An isoleucine on a loop of the target, flanked by a proline and lying just ahead of a helix, is where framework, CDR2 and CDR3 side chains of this nanobody meet. The target is an amino acid-binding protein from Bilophila, or possibly one domain of it. All structures and binding effects described here are computed, and none has been measured in a lab.

Target sequence: MSNDLITTVHDLVLESPIGAKAIAQAVGKPYSTLLREVNPYDTGAKLGAETLMHIMKTTGNVTPLEKMALEMGYRLEPAEGMGSTVRA

Starting nanobody: QLQLVESGGGLVQAGGSMRLSCAASGSSNSNNWGWHRQAPGKQRELVAAILDDVTYYDDSVKGRFTISRDNTKNTVYLQMNSLKVEDTAVYYCARIDPGSGGTTYWGQGTQVTVSS

In silico complex, binder last:
């Protein structure tokens, strides 16, 4: 996972009004483990796809997914049935 | 837009109980709610959150406070038991709408005062 993507997730976790400790509990990880996994300078800890998905669902922030899509030549569109509550 | 209205605050004696409510207006779908508080001269702090099917509590309230929600009423609750003077604060509900960047909506707050 690129440093730009990990940096995006790091900032999302640390700047969320929910708080990094609540995010850690929601994704089922110790707080210190989450901090290591989202640290762009910690090459030994890896952020898994399931954890990334949980972070985005918990925070409501899908910016990491948008970055992944753009790198692959795609853009995101809200799914049908969710468009009334999702901001693109 | 989405509006959050807190209710249920007031004056209570230490050791007492109080239930706060926060109703959201509008047709927004979210399973993510939080209660924050701000005591005089202090920064706003997260007290409890219900995040999808997971609850979080600050260590200072764990075992005394319970967060719950009723999706049919678009409402979140905070049951506060064994209240202490240090729980005195303005309590704010918060809601996170899904989407890029995530948008947090805040209520105007309700005062909770715990007297000894």

Numbering runs sequentially along each chain and follows no antibody scheme. The isoleucine and proline are the target's I18 and P17. The binder's CDR2 lies along the adjoining target helix at K21, A22, Q25 and A26, CDR1 reaches the target's K57 and T58, and CDR3 follows the stretch from G60 to E66. Each variant is built on and compared with the reference, meaning the best design so far.

With I96Y in the binder's CDR3, predicted affinity increases greatly. Both the isoleucine and the tyrosine rest against the target's I18, so a new partner does not explain the gain. A broad aromatic ring may simply cover that hydrophobic side chain better than a short, branched one. This variant becomes the reference.

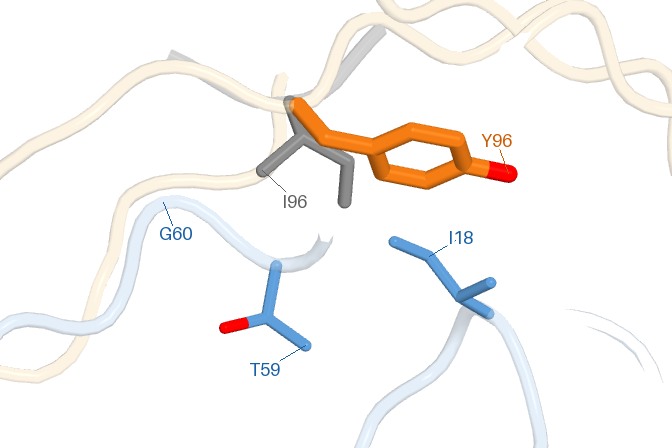
I96Y beside target I18, T59 and G60, with the old side chain in gray, the new one in orange and target residues in blue. Throughout, dashed lines are the polar contacts of just the one model drawn; the discussion ignores those that don't recur across predictions.

Pairing N32T in CDR1 with L51I in CDR2 gives a variant that comes out behind in the prediction. The binder's N32 hydrogen-bonds to the backbone of target K57 and T58, whereas the shorter threonine reaches only T58. At position 51, isoleucine keeps target A22 and A26 but trades I18 for T58, and the binder's W106 also loses target P17. Either mutation could be responsible, and neither is kept.

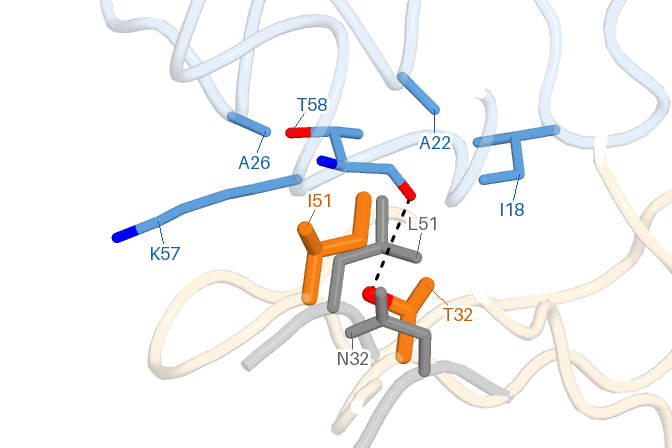
N32T and L51I with target I18, A22, A26, K57 and T58.

G101A in CDR3 leaves predicted binding about the same. The glycine backbone hydrogen-bonds to the target's N61 and T63, and alanine retains only the N61 bond. The site seems to tolerate both the added methyl and the missing bond, but with nothing gained, glycine stays.

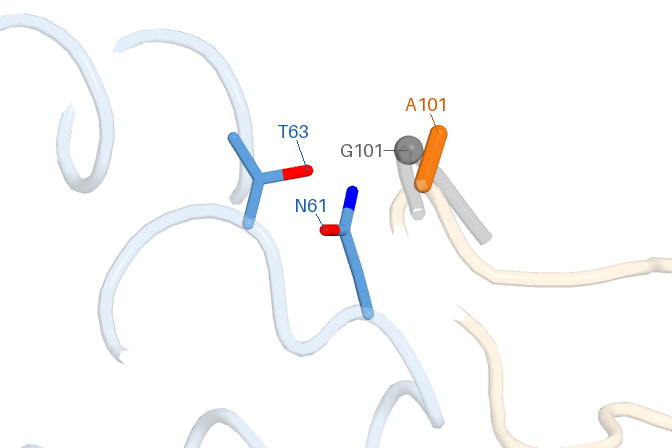
G101A next to target N61 and T63.

The CDR2 mutation L51Y is computed to be strongly unfavorable. Leucine nestles among the target's I18, A22 and A26, while the tyrosine variant cannot be placed on the target with confidence, so its contacts are unknown. A likely reading is that a long, rigid ring does not fit so close to the helix. The reference keeps L51.

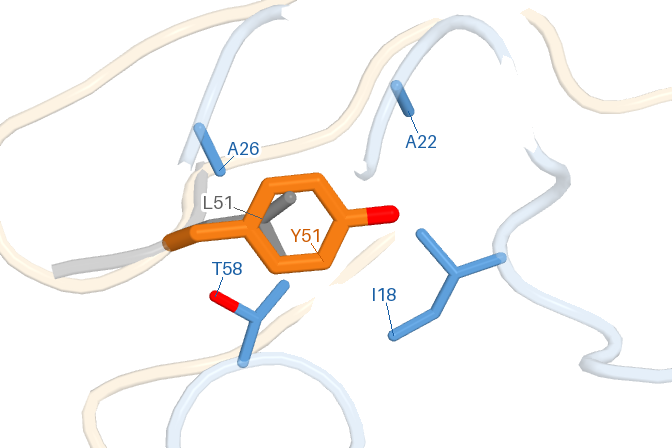
The L51Y variant laid onto the earlier design's pose, with target I18, A22, A26 and T58.

A variant carrying S100I in CDR3 is predicted to bind better. Serine hydrogen-bonds to the target's E66, and isoleucine instead lies against that same residue. Glutamate has a nonpolar stem below its charged tip, and covering it may be worth more than a hydrogen bond that competes with water. I100 is carried forward.

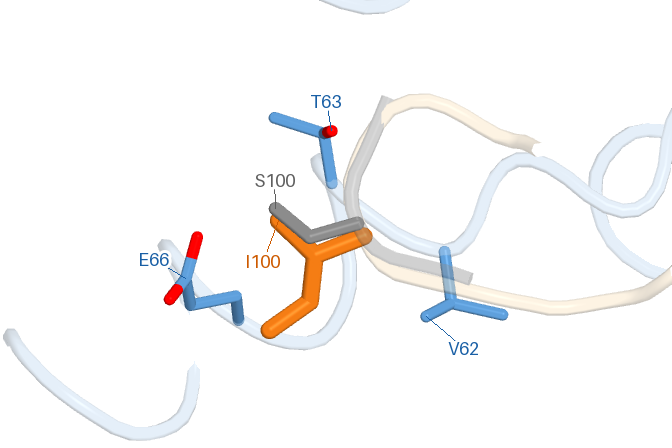
S100I with target V62, T63 and E66.

Predicted affinity decreases with L51A. In the current reference, the binder's leucine touches target I18 and A26, while alanine touches only T58. A lone methyl probably leaves the hydrophobic space between loop and helix underfilled. Together with the tyrosine result, this suggests a narrow size range at position 51, and leucine remains.

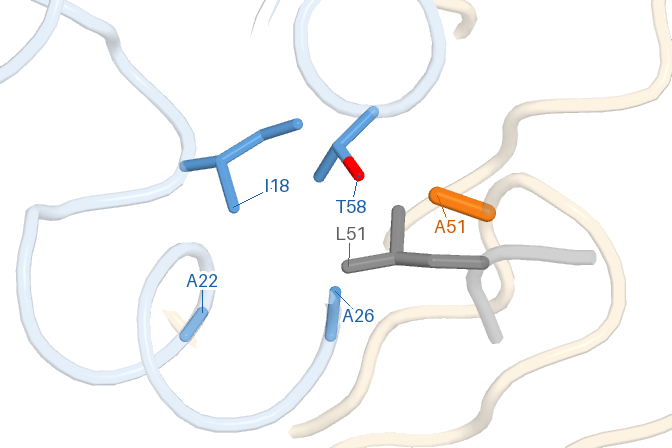
L51A among target I18, A22, A26 and T58.

For Y96W in CDR3, predicted binding is weaker. Tryptophan keeps the tyrosine's contact with target I18 and adds P17. Elsewhere, the binder's H36 gains a hydrogen bond to the P17 backbone, its L51 meets target T58, and its P98 meets target G60. These additions do not explain the loss, though the larger ring may fit less comfortably. More contacts need not make a better design, and Y96 stays.

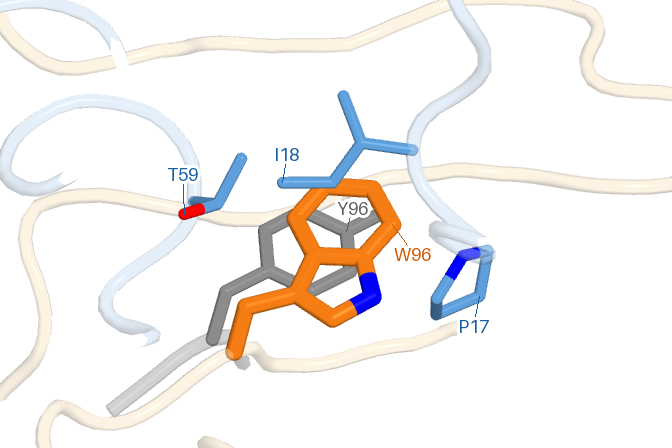
Y96W beside target P17, I18 and T59.

D97Y, at the neighboring CDR3 position, comes out behind in the prediction. The aspartate only grazes target G60, whereas tyrosine reaches V86 in the target's C-terminal tail. The binder's N29 also gains a hydrogen bond to the backbone of target M82, and its L51 picks up target T58. The cost is not evident from these contacts, although aspartate might help shape CDR3. The mutation is dropped.

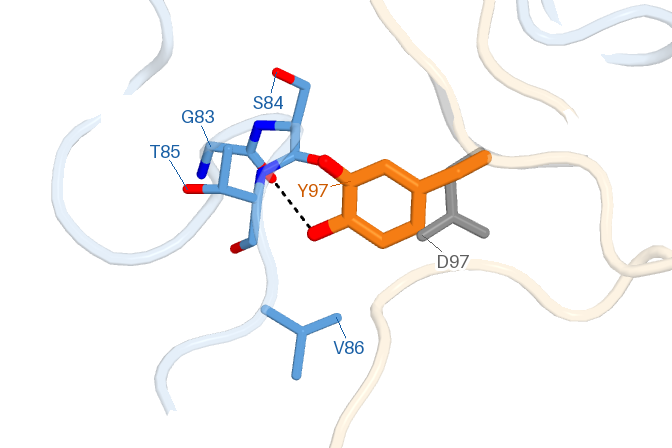
D97Y with target G83, S84, T85 and V86.

P98R in CDR3 is computed to be favorable. Proline hardly reaches the target's G60, but arginine settles against it. The binder's S28 also forms a backbone-to-backbone hydrogen bond with target S84, and its L51 gains target T58. No salt bridge appears, so the benefit may come from the longer side chain or from freeing the backbone of proline's ring. This variant is the new reference.

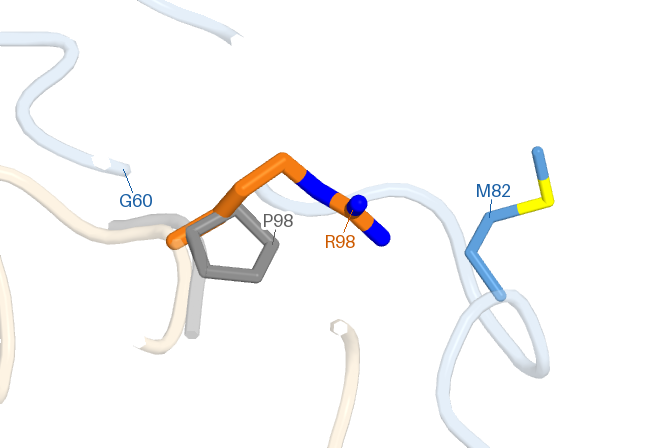
P98R near target G60 and M82.

The Y96M variant is predicted to bind worse. Methionine still touches target I18, and the binder's R98 gains target V62. However, the bond between binder S28 and target S84 disappears, as does the packing of binder H36 against target P17. A flexible chain may support this region less well than a flat ring, so hydrophobicity alone seems insufficient. Tyrosine is retained.

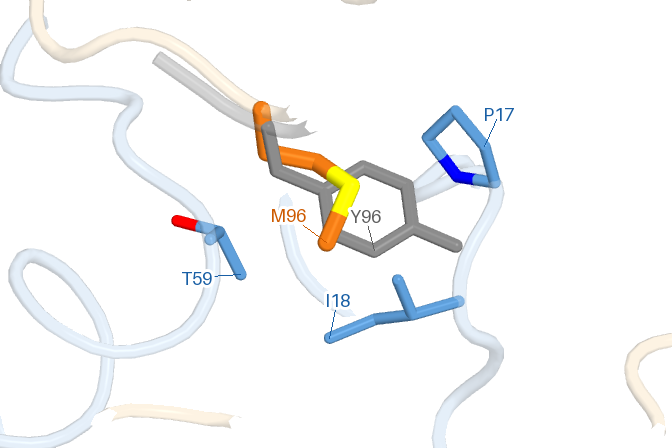
Y96M with target P17, I18 and T59.

When G99F and I100H are made together in CDR3, predicted affinity decreases sharply. G99 pairs its backbone with those of target G60 and V62, whereas phenylalanine gives up those hydrogen bonds and lies against target M82 and G83. Histidine loses the isoleucine's contact with target E66 and finds no stable replacement. The binder shifts, and its S28, Y56 and G101 lose target S84, Q25 and T63, respectively. The damage cannot be assigned to one mutation, and both are discarded.

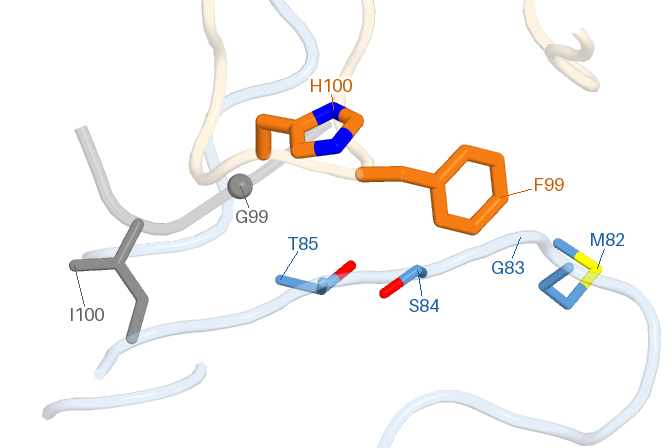
G99F and I100H with target M82, G83, S84 and T85, the old binder laid onto the new pose.

Y96A makes predicted binding much weaker. Alanine touches target P17 in place of I18, and the binder moves. Its H36 now hydrogen-bonds to the P17 backbone instead of packing there, while its L46 and A94 meet target G19 and P17, respectively. Hydrogen bonds from binder S28 to target S84 and from binder N32 to target K57 are lost. The tyrosine ring, which stays, appears to help seat the whole nanobody.

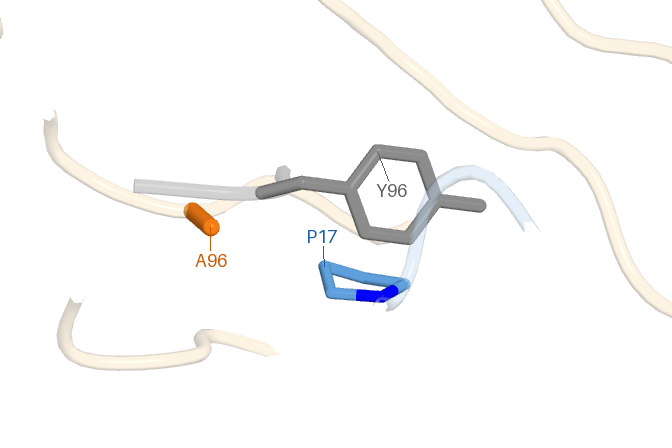
Y96A beside target P17, with the old binder laid onto the new pose.

With Y56F in CDR2, predicted affinity is essentially unchanged. Both rings lie along the target's K21, A22 and Q25, which suggests that the aromatic surface does the work and the hydroxyl adds little. The reference keeps Y56.

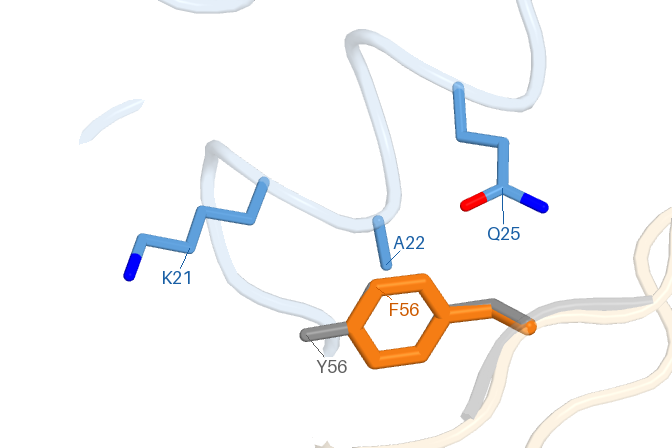
Y56F along target K21, A22 and Q25.

I100V in CDR3 comes out about level in the prediction. Valine leans on the target's E66 just as isoleucine does, so the smaller branched side chain apparently covers enough of it. I100 stays in place.

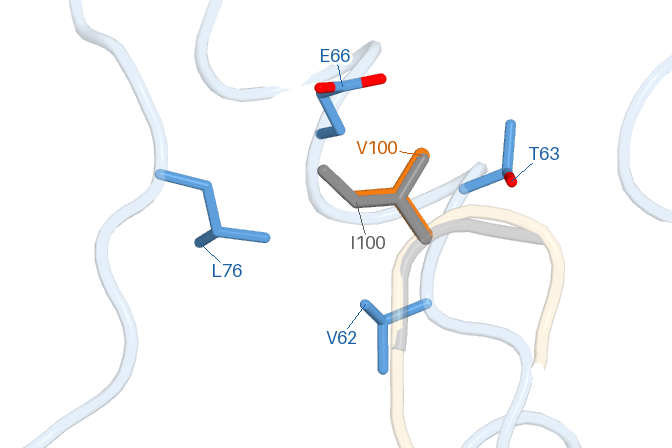
I100V with target V62, T63, E66 and L76.

On its own, the CDR3 mutation G99L is computed to be unfavorable. Leucine preserves the backbone hydrogen bonds to target G60 and V62, but the pose changes: binder I100 gains target L76, and binder S28 loses target S84. Both variants with a bulky residue at position 99 move the binder, which suggests little room for a large side chain there. Glycine is kept.

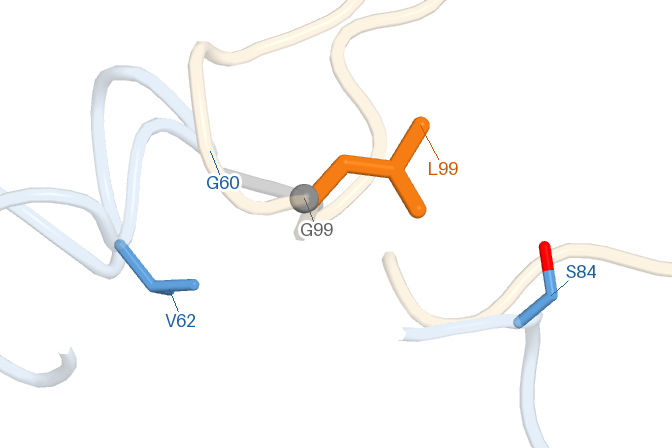
G99L with target G60, V62 and S84, the old binder laid onto the new pose.

Combining S27R in CDR1 with D52E in CDR2 makes predicted binding stronger. Serine brushes the target's S84 and T85, and arginine extends that light touch to M82 and G83. Aspartate scarcely reaches target K57, while the longer glutamate rests against it, plausibly helped by their opposite charges. Neither mutation is tested alone, so the credit cannot be divided, and both are carried forward.

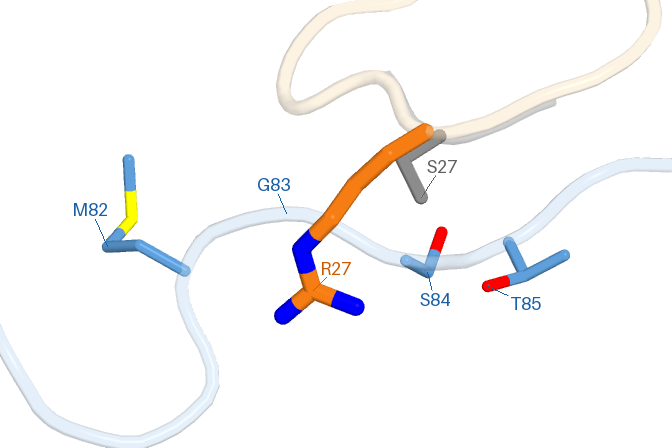
S27R near target M82, G83, S84 and T85.

The best design overall carries S27R, D52E, I96Y, P98R and S100I. It is predicted to bind far better than the start, with a confidently modelled interface.

Final nanobody: QLQLVESGGGLVQAGGSMRLSCAASGRSNSNNWGWHRQAPGKQRELVAAILEDVTYYDDSVKGRFTISRDNTKNTVYLQMNSLKVEDTAVYYCARYDRGIGGTTYWGQGTQVTVSS

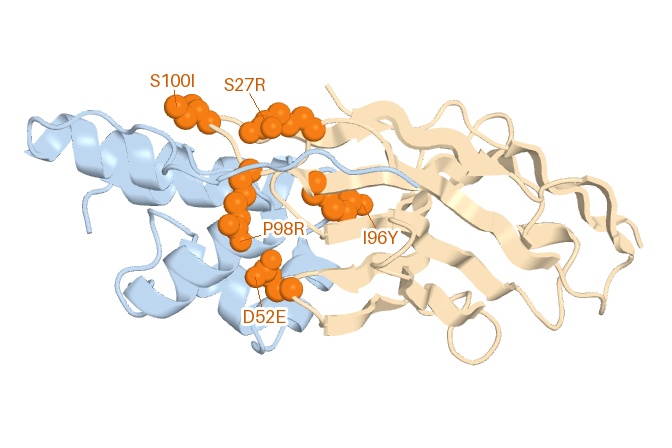
The whole final complex, with the target in pale blue, the binder in pale orange and side chains that differ from the start as orange spheres.

Against this target, the predictions favor well-sized hydrophobic side chains around I18. Binder position 96 does best with tyrosine, ahead of isoleucine, methionine, tryptophan and alanine, and position 51 prefers leucine to either alanine or tyrosine. The binder's framework residues H36, L46 and W106 complete the patch over target P17 and I18, while either tyrosine or phenylalanine at binder position 56 covers the neighboring helix.

Around that core, the favored design relies on hydrogen bonds to the target's backbone: from binder N32 to K57 and T58, and from binder G99 to G60 and V62. Its A24, G26 and S28 also pair with A88, V86 and S84 of the target's tail, with binder N74 alongside. The predictions further favor arginine over proline at binder position 98, isoleucine or valine at 100 against target E66, and R27 and E52 as a pair. They argue against bulk at 99, tyrosine at 97, and shrinking or enlarging the side chains at 51 and 96.